Q: What chemical problem does this site on a (2Fe-2S)-binding protein from unclassified Actinomycetota pose for an antibody Fv?

A: It mixes acidic side chains, which are costly to strip of water without a polar partner, with small nonpolar residues and cysteine-bearing loops. A binder has to accommodate both kinds of surface. All structures and binding outcomes here are computed rather than measured.

Q: The target sequence is: MAFVTVGKAEDAPPEGELARFELNGTAIAVANVGGGLHGIADACTHAQCSLSEGDLDGTHVVCACHVGTFDVLTGEVVAAPPRTPASVYAVRIEGDDLQVEM

The starting binder, numbered sequentially along each chain, is: VH: DVQLQESGPSLVKPSQTLSLTCSVTGDSLTHRMISWIRKFPGNRLEYMGYVSYSGGTGYNPSLKSRISITRDTSKNQYYLDLNSVTTEDTATYYCANGFLKYWGQGTLVTVSA VL: DIVLTQSPATLSVTPGNSVSLSCRASQSVSYFLHWYQQKSHESPRLLIKFAKTLLSGIPSRFSGSGSGTDFTLSINSVETEDFGMYFCQQMSDSSKTFGGGTKLEIK

In silico complex, binder last:
Amino acid sequence: MAFVTVGKAEDAPPEGELARFELNGTAIAVANVGGGLHGIADACTHAQCSLSEGDLDGTHVVCACHVGTFDVLTGEVVAAPPRTPASVYAVRIEGDDLQVEM
Amino acid sequence: DVQLQESGPSLVKPSQTLSLTCSVTGDSLTHRMISWIRKFPGNRLEYMGYVSYSGGTGYNPSLKSRISITRDTSKNQYYLDLNSVTTEDTATYYCANGFLKYWGQGTLVTVSA
Amino acid sequence: DIVLTQSPATLSVTPGNSVSLSCRASQSVSYFLHWYQQKSHESPRLLIKFAKTLLSGIPSRFSGSGSGTDFTLSINSVETEDFGMYFCQQMSDSSKTFGGGTKLEIK
């Protein structure tokens, strides 16, 4: 596993927000929790919605479509309707690059 | 900072299609879900629907037969089409992001013969 | 559809006093309820998300409570800048219904 550049450091989300990044057809939502960046699979495991378009409440991302909720640190389901965890990814800033470990 | 601005006609005749544009600036390189909301005379708010980054849509059931929300990612613009309007569609129309944190200024649309 | 009933429709208050605004849902919306303020000639402003979470930049005199069907927005020591309309909104179904609003006005 290795860190791969998926975007620019300047495109990192501000604290309390998420942004979507894509590499080779894989979409990753990057959340800024307390100044730390955390990656989670962008696809809500329940529906057609994007977690990066949801809202962040502490460590919990709430899907805008159906209010399904995941913990961005662990990928675990916090609230229905999702039933399966989402994949999580380590994220770092390296110079001008935003990188994800994959 | 994200900035949203609605544009389009201020007057539409009954039975026509109301078409509005939401232009988004200051956004990061990532796309966001955009919702449309309207405020009727008398201060009643109605959520109309959304279009997601992937192009998926969700509409208020009360509007489902008449509404279409689309986007052009190359222009960072989002569109509302509301068919077969009546005077009851007179309202101020807003675009906003997914959880309605960032709102446009709104545009008043009057439906009148 | 989930109906949100806000009460009272109008609330008159002298600055410095505290108030509570009620929002009742026709069925449970869990904690998926937001509160907005809208002043004349302005767009709505999100104050509180998920029933209780105060957005950054919103004065701490605002707070939210409740879950399920009964929700309250509280304003401690109302200031003159707080007068205007307040709306609740549920996010639990696709209609994403707003309440009818409470007008907060000077007594």

Where do they meet?

A: Heavy Y53 hydrogen-bonds to target R20, heavy M33 lies against E53 and A64, and heavy Y50 against C65. Light K49 and T53 engage target D55 and D57, while light F32 and F50 cover V62. The best design at each point serves as the parent.

Q: Does heavy Y50H/S52N make the predicted association less stable?

A: Yes, it becomes less stable. In the parent's CDR-H2, Y50 rests on target C65 and S52 grazes E53. Histidine may cover the cysteine less well, but the variant cannot be placed reliably, so its contacts are unknown. The parent stays.

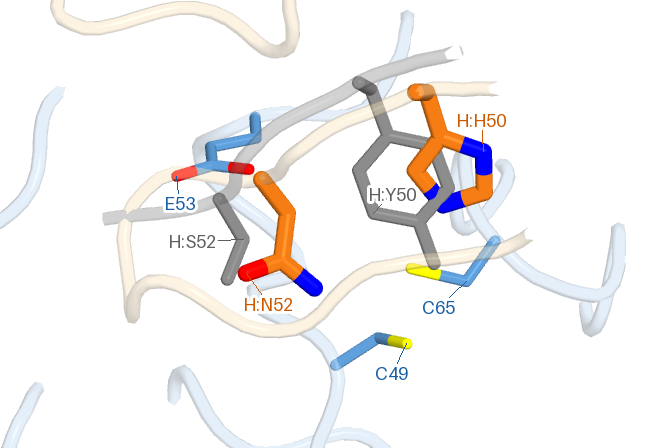
Heavy Y50H/S52N near target C49, E53 and C65, with old side chains gray, new ones orange and target residues blue. Here and below, any dashes link polar atoms that lie close in one sampled model; the text goes by what most predictions agree on, which may be fewer bonds.

Q: Is the variant with heavy Y53R and light Y31S/F32W predicted to bind worse than the parent?

A: Yes, it is worse, and is dropped. It replaces heavy Y53, which touches target R20 and E53, and two CDR-L1 rings: F32 on V62 and V67, and Y31 at the edge of T69. Without a dependable model of the complex, no single substitution can be blamed.

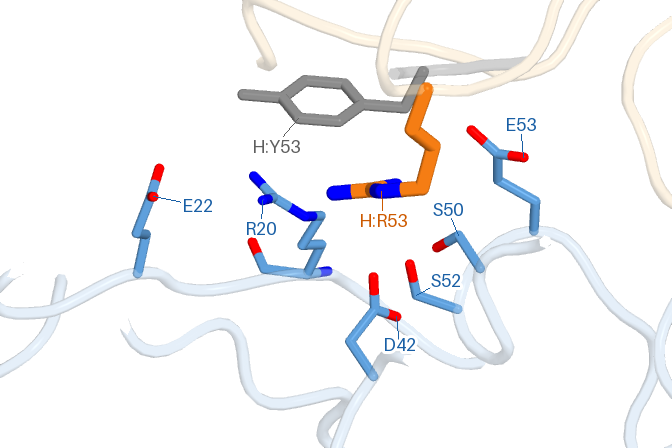
Heavy Y53R, laid onto the parent's pose, near target R20, S50 and E53.

Q: Does heavy Y53W with light K49R sacrifice predicted binding strength?

A: Yes, so neither is kept. Tryptophan lacks the tyrosine hydroxyl that can bond to target R20. Framework K49 pairs with target D55 and bonds to the L56 backbone, a geometry arginine may not reproduce. The variant's placement is too uncertain to check either idea.

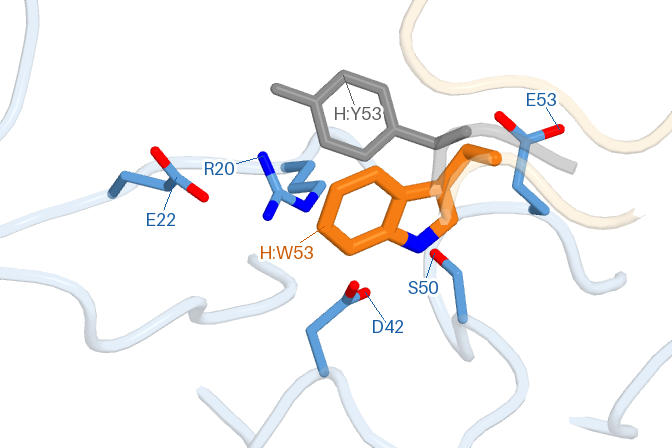
Heavy Y53W near target R20, S50 and E53.

Q: What happens to predicted binding with heavy F99M and light M91Q?

A: It probably improves, and this becomes the parent. In CDR-H3, methionine covers target G54 and D55 as phenylalanine does. In CDR-L3, glutamine settles against V67, which the old methionine only brushes. Heavy Y53 loses its packing on E53. A flexible M99 or a closer Q91 could explain the gain.

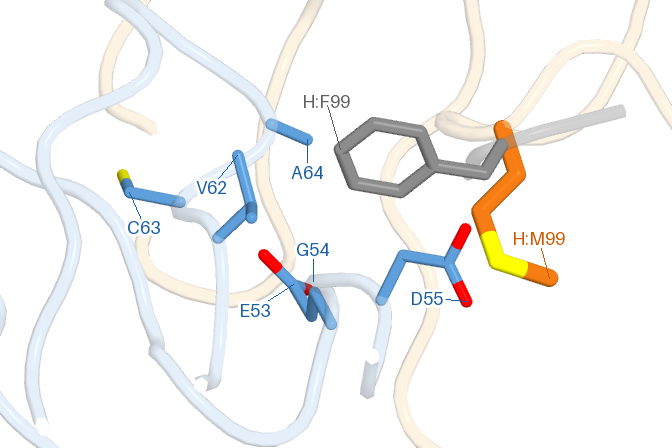
Heavy F99M near target G54, D55 and A64.

Q: Which way does predicted binding move for heavy L29M/Y50N/G98N?

A: Downward, and the parent stands. L29 and G98 make only glancing contacts, whereas Y50 now lies across target C49 and C65. Losing that ring is a plausible cause, as is adding a side chain at a glycine beside A64, but no clear binding arrangement emerges.

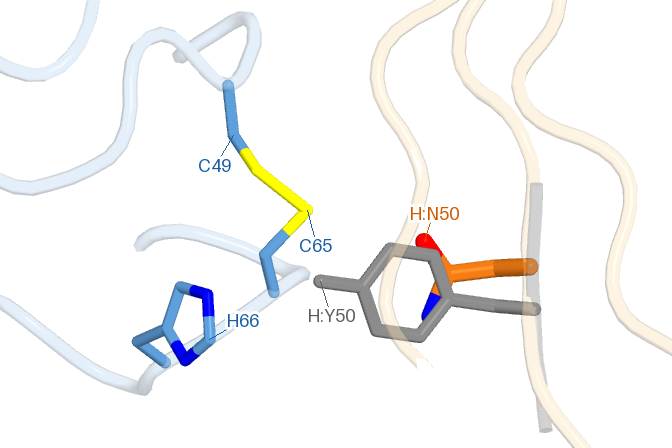
Heavy Y50N near target C49, C65 and H66.

Q: Does heavy R32V/M33T/Y53A make the modelled complex less stable?

A: Yes, much less stable, and it is discarded. In the parent, M33 spans target E53, A64 and C65, Y53 leans on R20, and R32 just reaches E53. Shortening all three probably strips away much of the heavy chain's contact, though the new structure is unreliable.

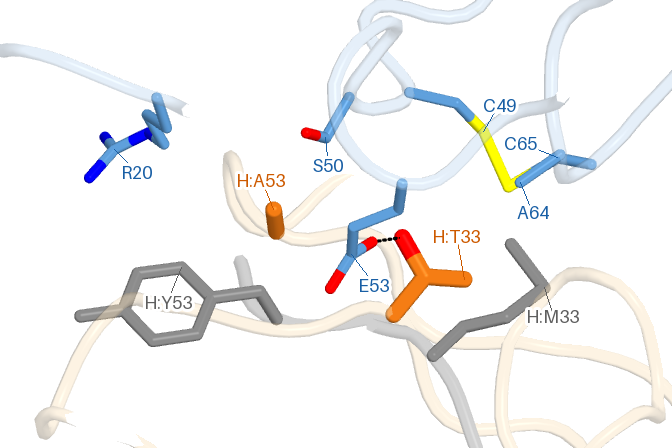
Heavy M33T/Y53A near target R20, E53, A64 and C65.

Q: Is heavy R32E/Y50M expected to bind worse than the parent?

A: Yes, far worse, so the parent remains. Glutamate puts a negative charge where R32 approaches target E53, and methionine replaces the flat ring over C49 and C65. Repulsion and poorer packing are both inferences, since the variant has no well-defined placement.

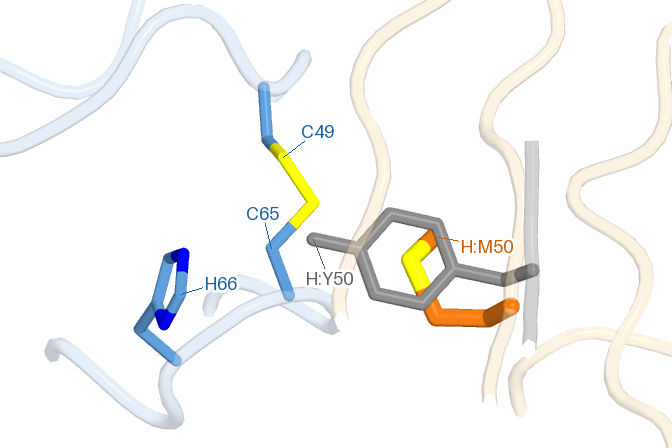
Heavy Y50M near target C49, C65 and H66.

Q: Does heavy L29I with light Y31R/S94Y cost predicted strength?

A: No, strength improves, and all three carry forward. Light Y31 has no persistent contact in the parent, but arginine forms a salt bridge with target D57 and a hydrogen bond to H60. Heavy I29 gives up faint contacts, and light Y94 makes no lasting ones. The new charge pair is the likeliest contributor, although it is not tested alone.

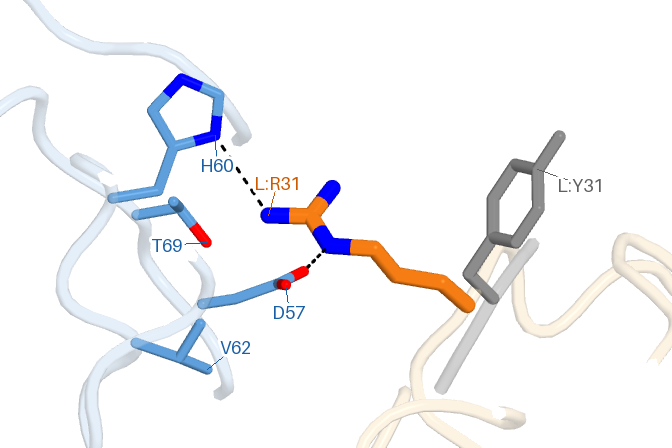
Light Y31R near target D57 and H60.

Q: What is predicted when the binder carries heavy H31F/S52E and light K96R?

A: Binding probably improves, giving a new parent. Heavy F31 reaches target R20, where histidine has no stable contact. Heavy E52 sits against C49 and C65, which serine only skims. Light K96 bonds to the A64 backbone, and arginine, with more hydrogen-bond donors, adds that of C65. Any of these may help.

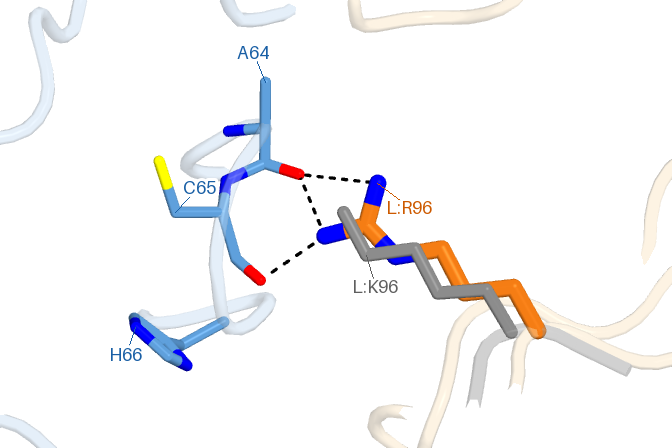
Light K96R near target A64, C65 and H66.

Q: In which direction does heavy R32A/Y50H with light K49R move predicted binding?

A: Sharply downward, so it is set aside. Heavy R32 now forms a salt bridge with target E53, which alanine cannot do. The ring on C65 and the lysine paired with D55 also change. Both Y50H and K49R appear in earlier weaker variants, but never alone, and the new contacts cannot be determined.

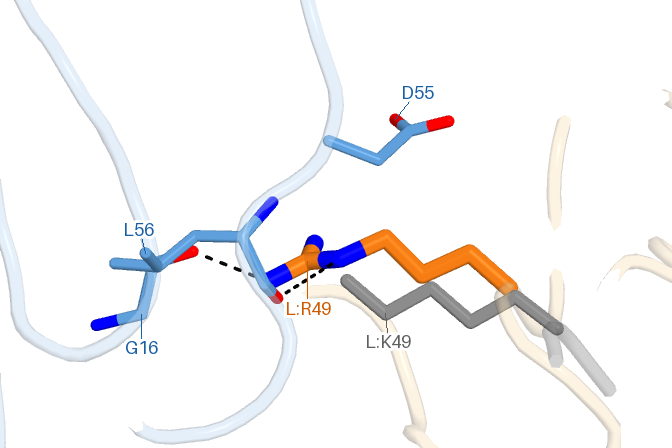
Light K49R near target G16, D55 and L56.

Q: Does heavy F31H/M99I with light F50Y destabilize the predicted association?

A: Yes, and the parent is retained. In CDR-L2, light Y50 keeps phenylalanine's packing and adds a hydrogen bond to target D55. However, heavy H31 loses the contact with R20, and heavy I99 covers G54 and D55 but misses A64, which M99 now reaches. The lost packing may outweigh the added bond.

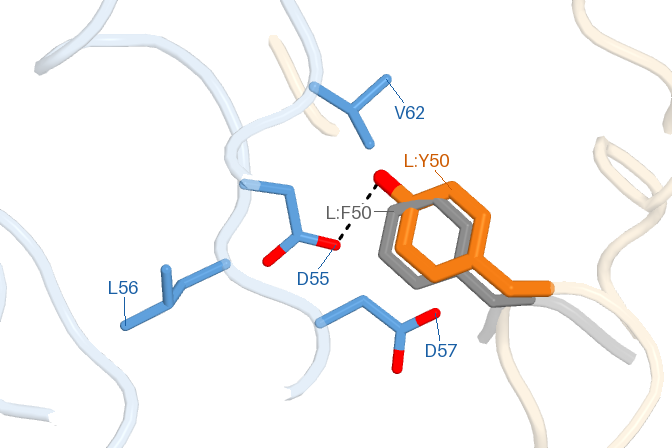
Light F50Y near target D55, D57 and V62.

Q: Is the variant with heavy Y53R and light Y94E a worse predicted binder than the parent?

A: No, it is better, and takes over as parent. Heavy Y53 by now rests only on target S50. Arginine keeps that contact, lies along R20 and forms a salt bridge with E53, which may offset the like charge of R20. Light E94 retains little of tyrosine's contact with H66. Y53R also appears in an earlier, weaker variant, so its background or accompanying substitutions seem to matter.

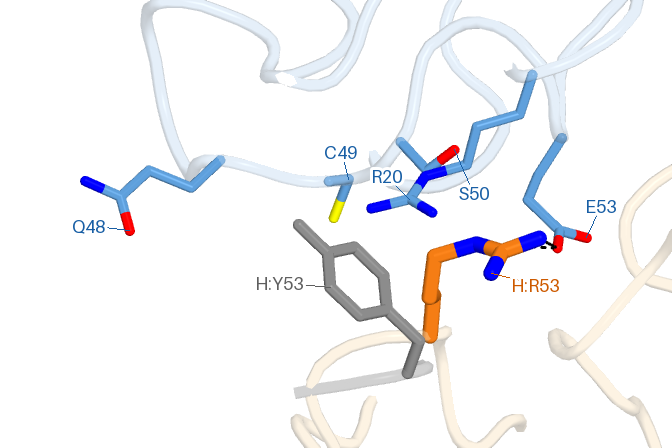
Heavy Y53R near target R20, S50 and E53.

Q: Does heavy R53S/K101L with light R96G give up predicted strength?

A: Yes, a great deal, and none is kept. Serine cannot form the salt bridge to target E53, glycine has no side chain to bond to the A64 and C65 backbone, and leucine removes a charge near E17. Losing the two arginines probably matters most, but the variant's position on the target is unresolved.

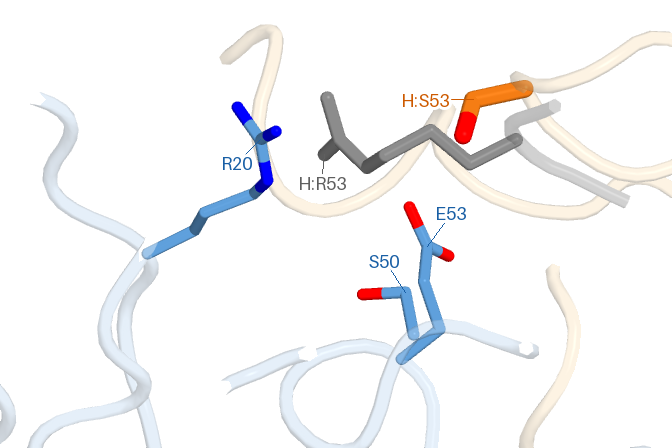
Heavy R53S, laid onto the parent's pose, near target R20, S50 and E53.

Q: How is binding expected to respond to light R31Q/T53R?

A: It probably deteriorates greatly, and the parent holds. Light Q31 loses the links to target D57 and H60. Light R53 trades threonine's hydrogen bond to D57 for a salt bridge with D55 and a bond to the L56 backbone. The binder shifts, separating heavy M33 from E53 and heavy E52 from C65. Another partner for D55 apparently cannot make up for abandoning D57.

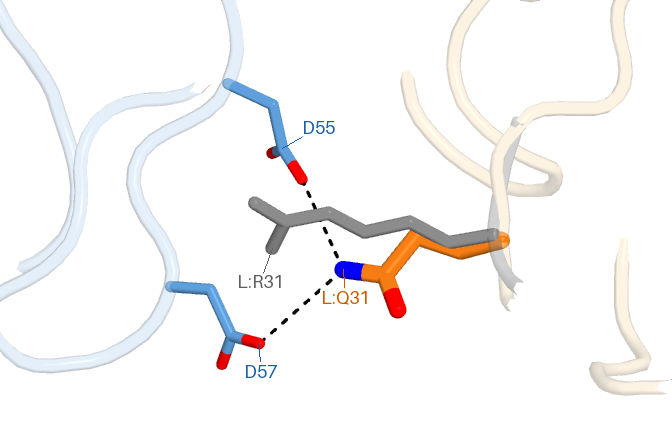
Light R31Q, with the old binder laid onto the new pose, near target D55 and D57.

Q: Which way does predicted binding go for heavy F31N/M33H/R53Y?

A: Downward, so it is not adopted. N31 only grazes target E53, as F31 now does, and H33 preserves methionine's contacts. Y53 hydrogen-bonds to R20 but lacks the salt bridge with E53, while light R31 loses its packing on D57. The missing charge pair may contribute in this setting.

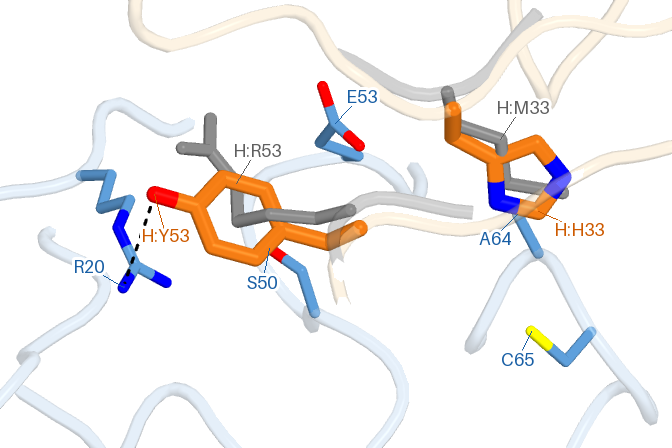
Heavy M33H/R53Y near target R20, S50, E53, A64 and C65.

Q: Which design comes out best?

A: It carries heavy L29I/H31F/S52E/Y53R/F99M and light Y31R/M91Q/S94E/K96R, and is predicted to bind far better than the start, with a confidently modelled interface.

Its sequence is: VH: DVQLQESGPSLVKPSQTLSLTCSVTGDSITFRMISWIRKFPGNRLEYMGYVERSGGTGYNPSLKSRISITRDTSKNQYYLDLNSVTTEDTATYYCANGMLKYWGQGTLVTVSA VL: DIVLTQSPATLSVTPGNSVSLSCRASQSVSRFLHWYQQKSHESPRLLIKFAKTLLSGIPSRFSGSGSGTDFTLSINSVETEDFGMYFCQQQSDESRTFGGGTKLEIK

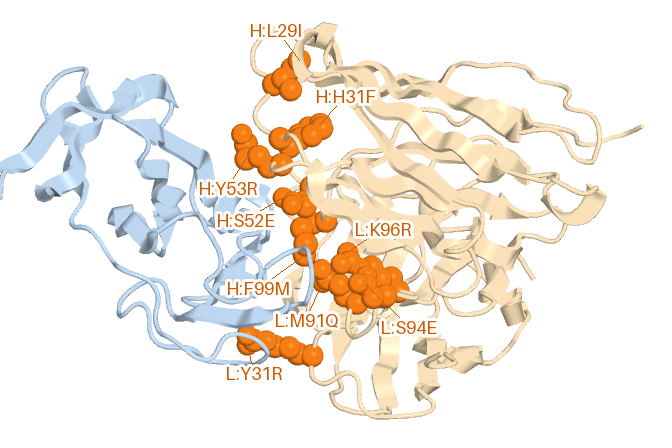
The final complex, with the target pale blue, the binder pale orange and side chains that differ from the start as orange spheres.

Q: What does this target want from a binder?

A: The predictions favor a positive partner for each of three target acids: heavy R53 for E53, light K49 for D55 and light R31 for D57, with light T53 also bonding to D57. At the cysteine loop, they favor hydrogen-bond donors at light R96 for the A64 and C65 backbone, with heavy Y50 and E52 lying against C65. Flexible heavy M33 and M99 cover the surface around A64 and G54, while light F32, F50 and Q91 cover V62 and V67.

They disfavor variants that replace heavy Y50, remove the charge at heavy R32, swap light K49 for arginine, shorten the contacting arginines or leave D57 unpaired. Because every variant combines substitutions, these preferences are inferred from groups of changes.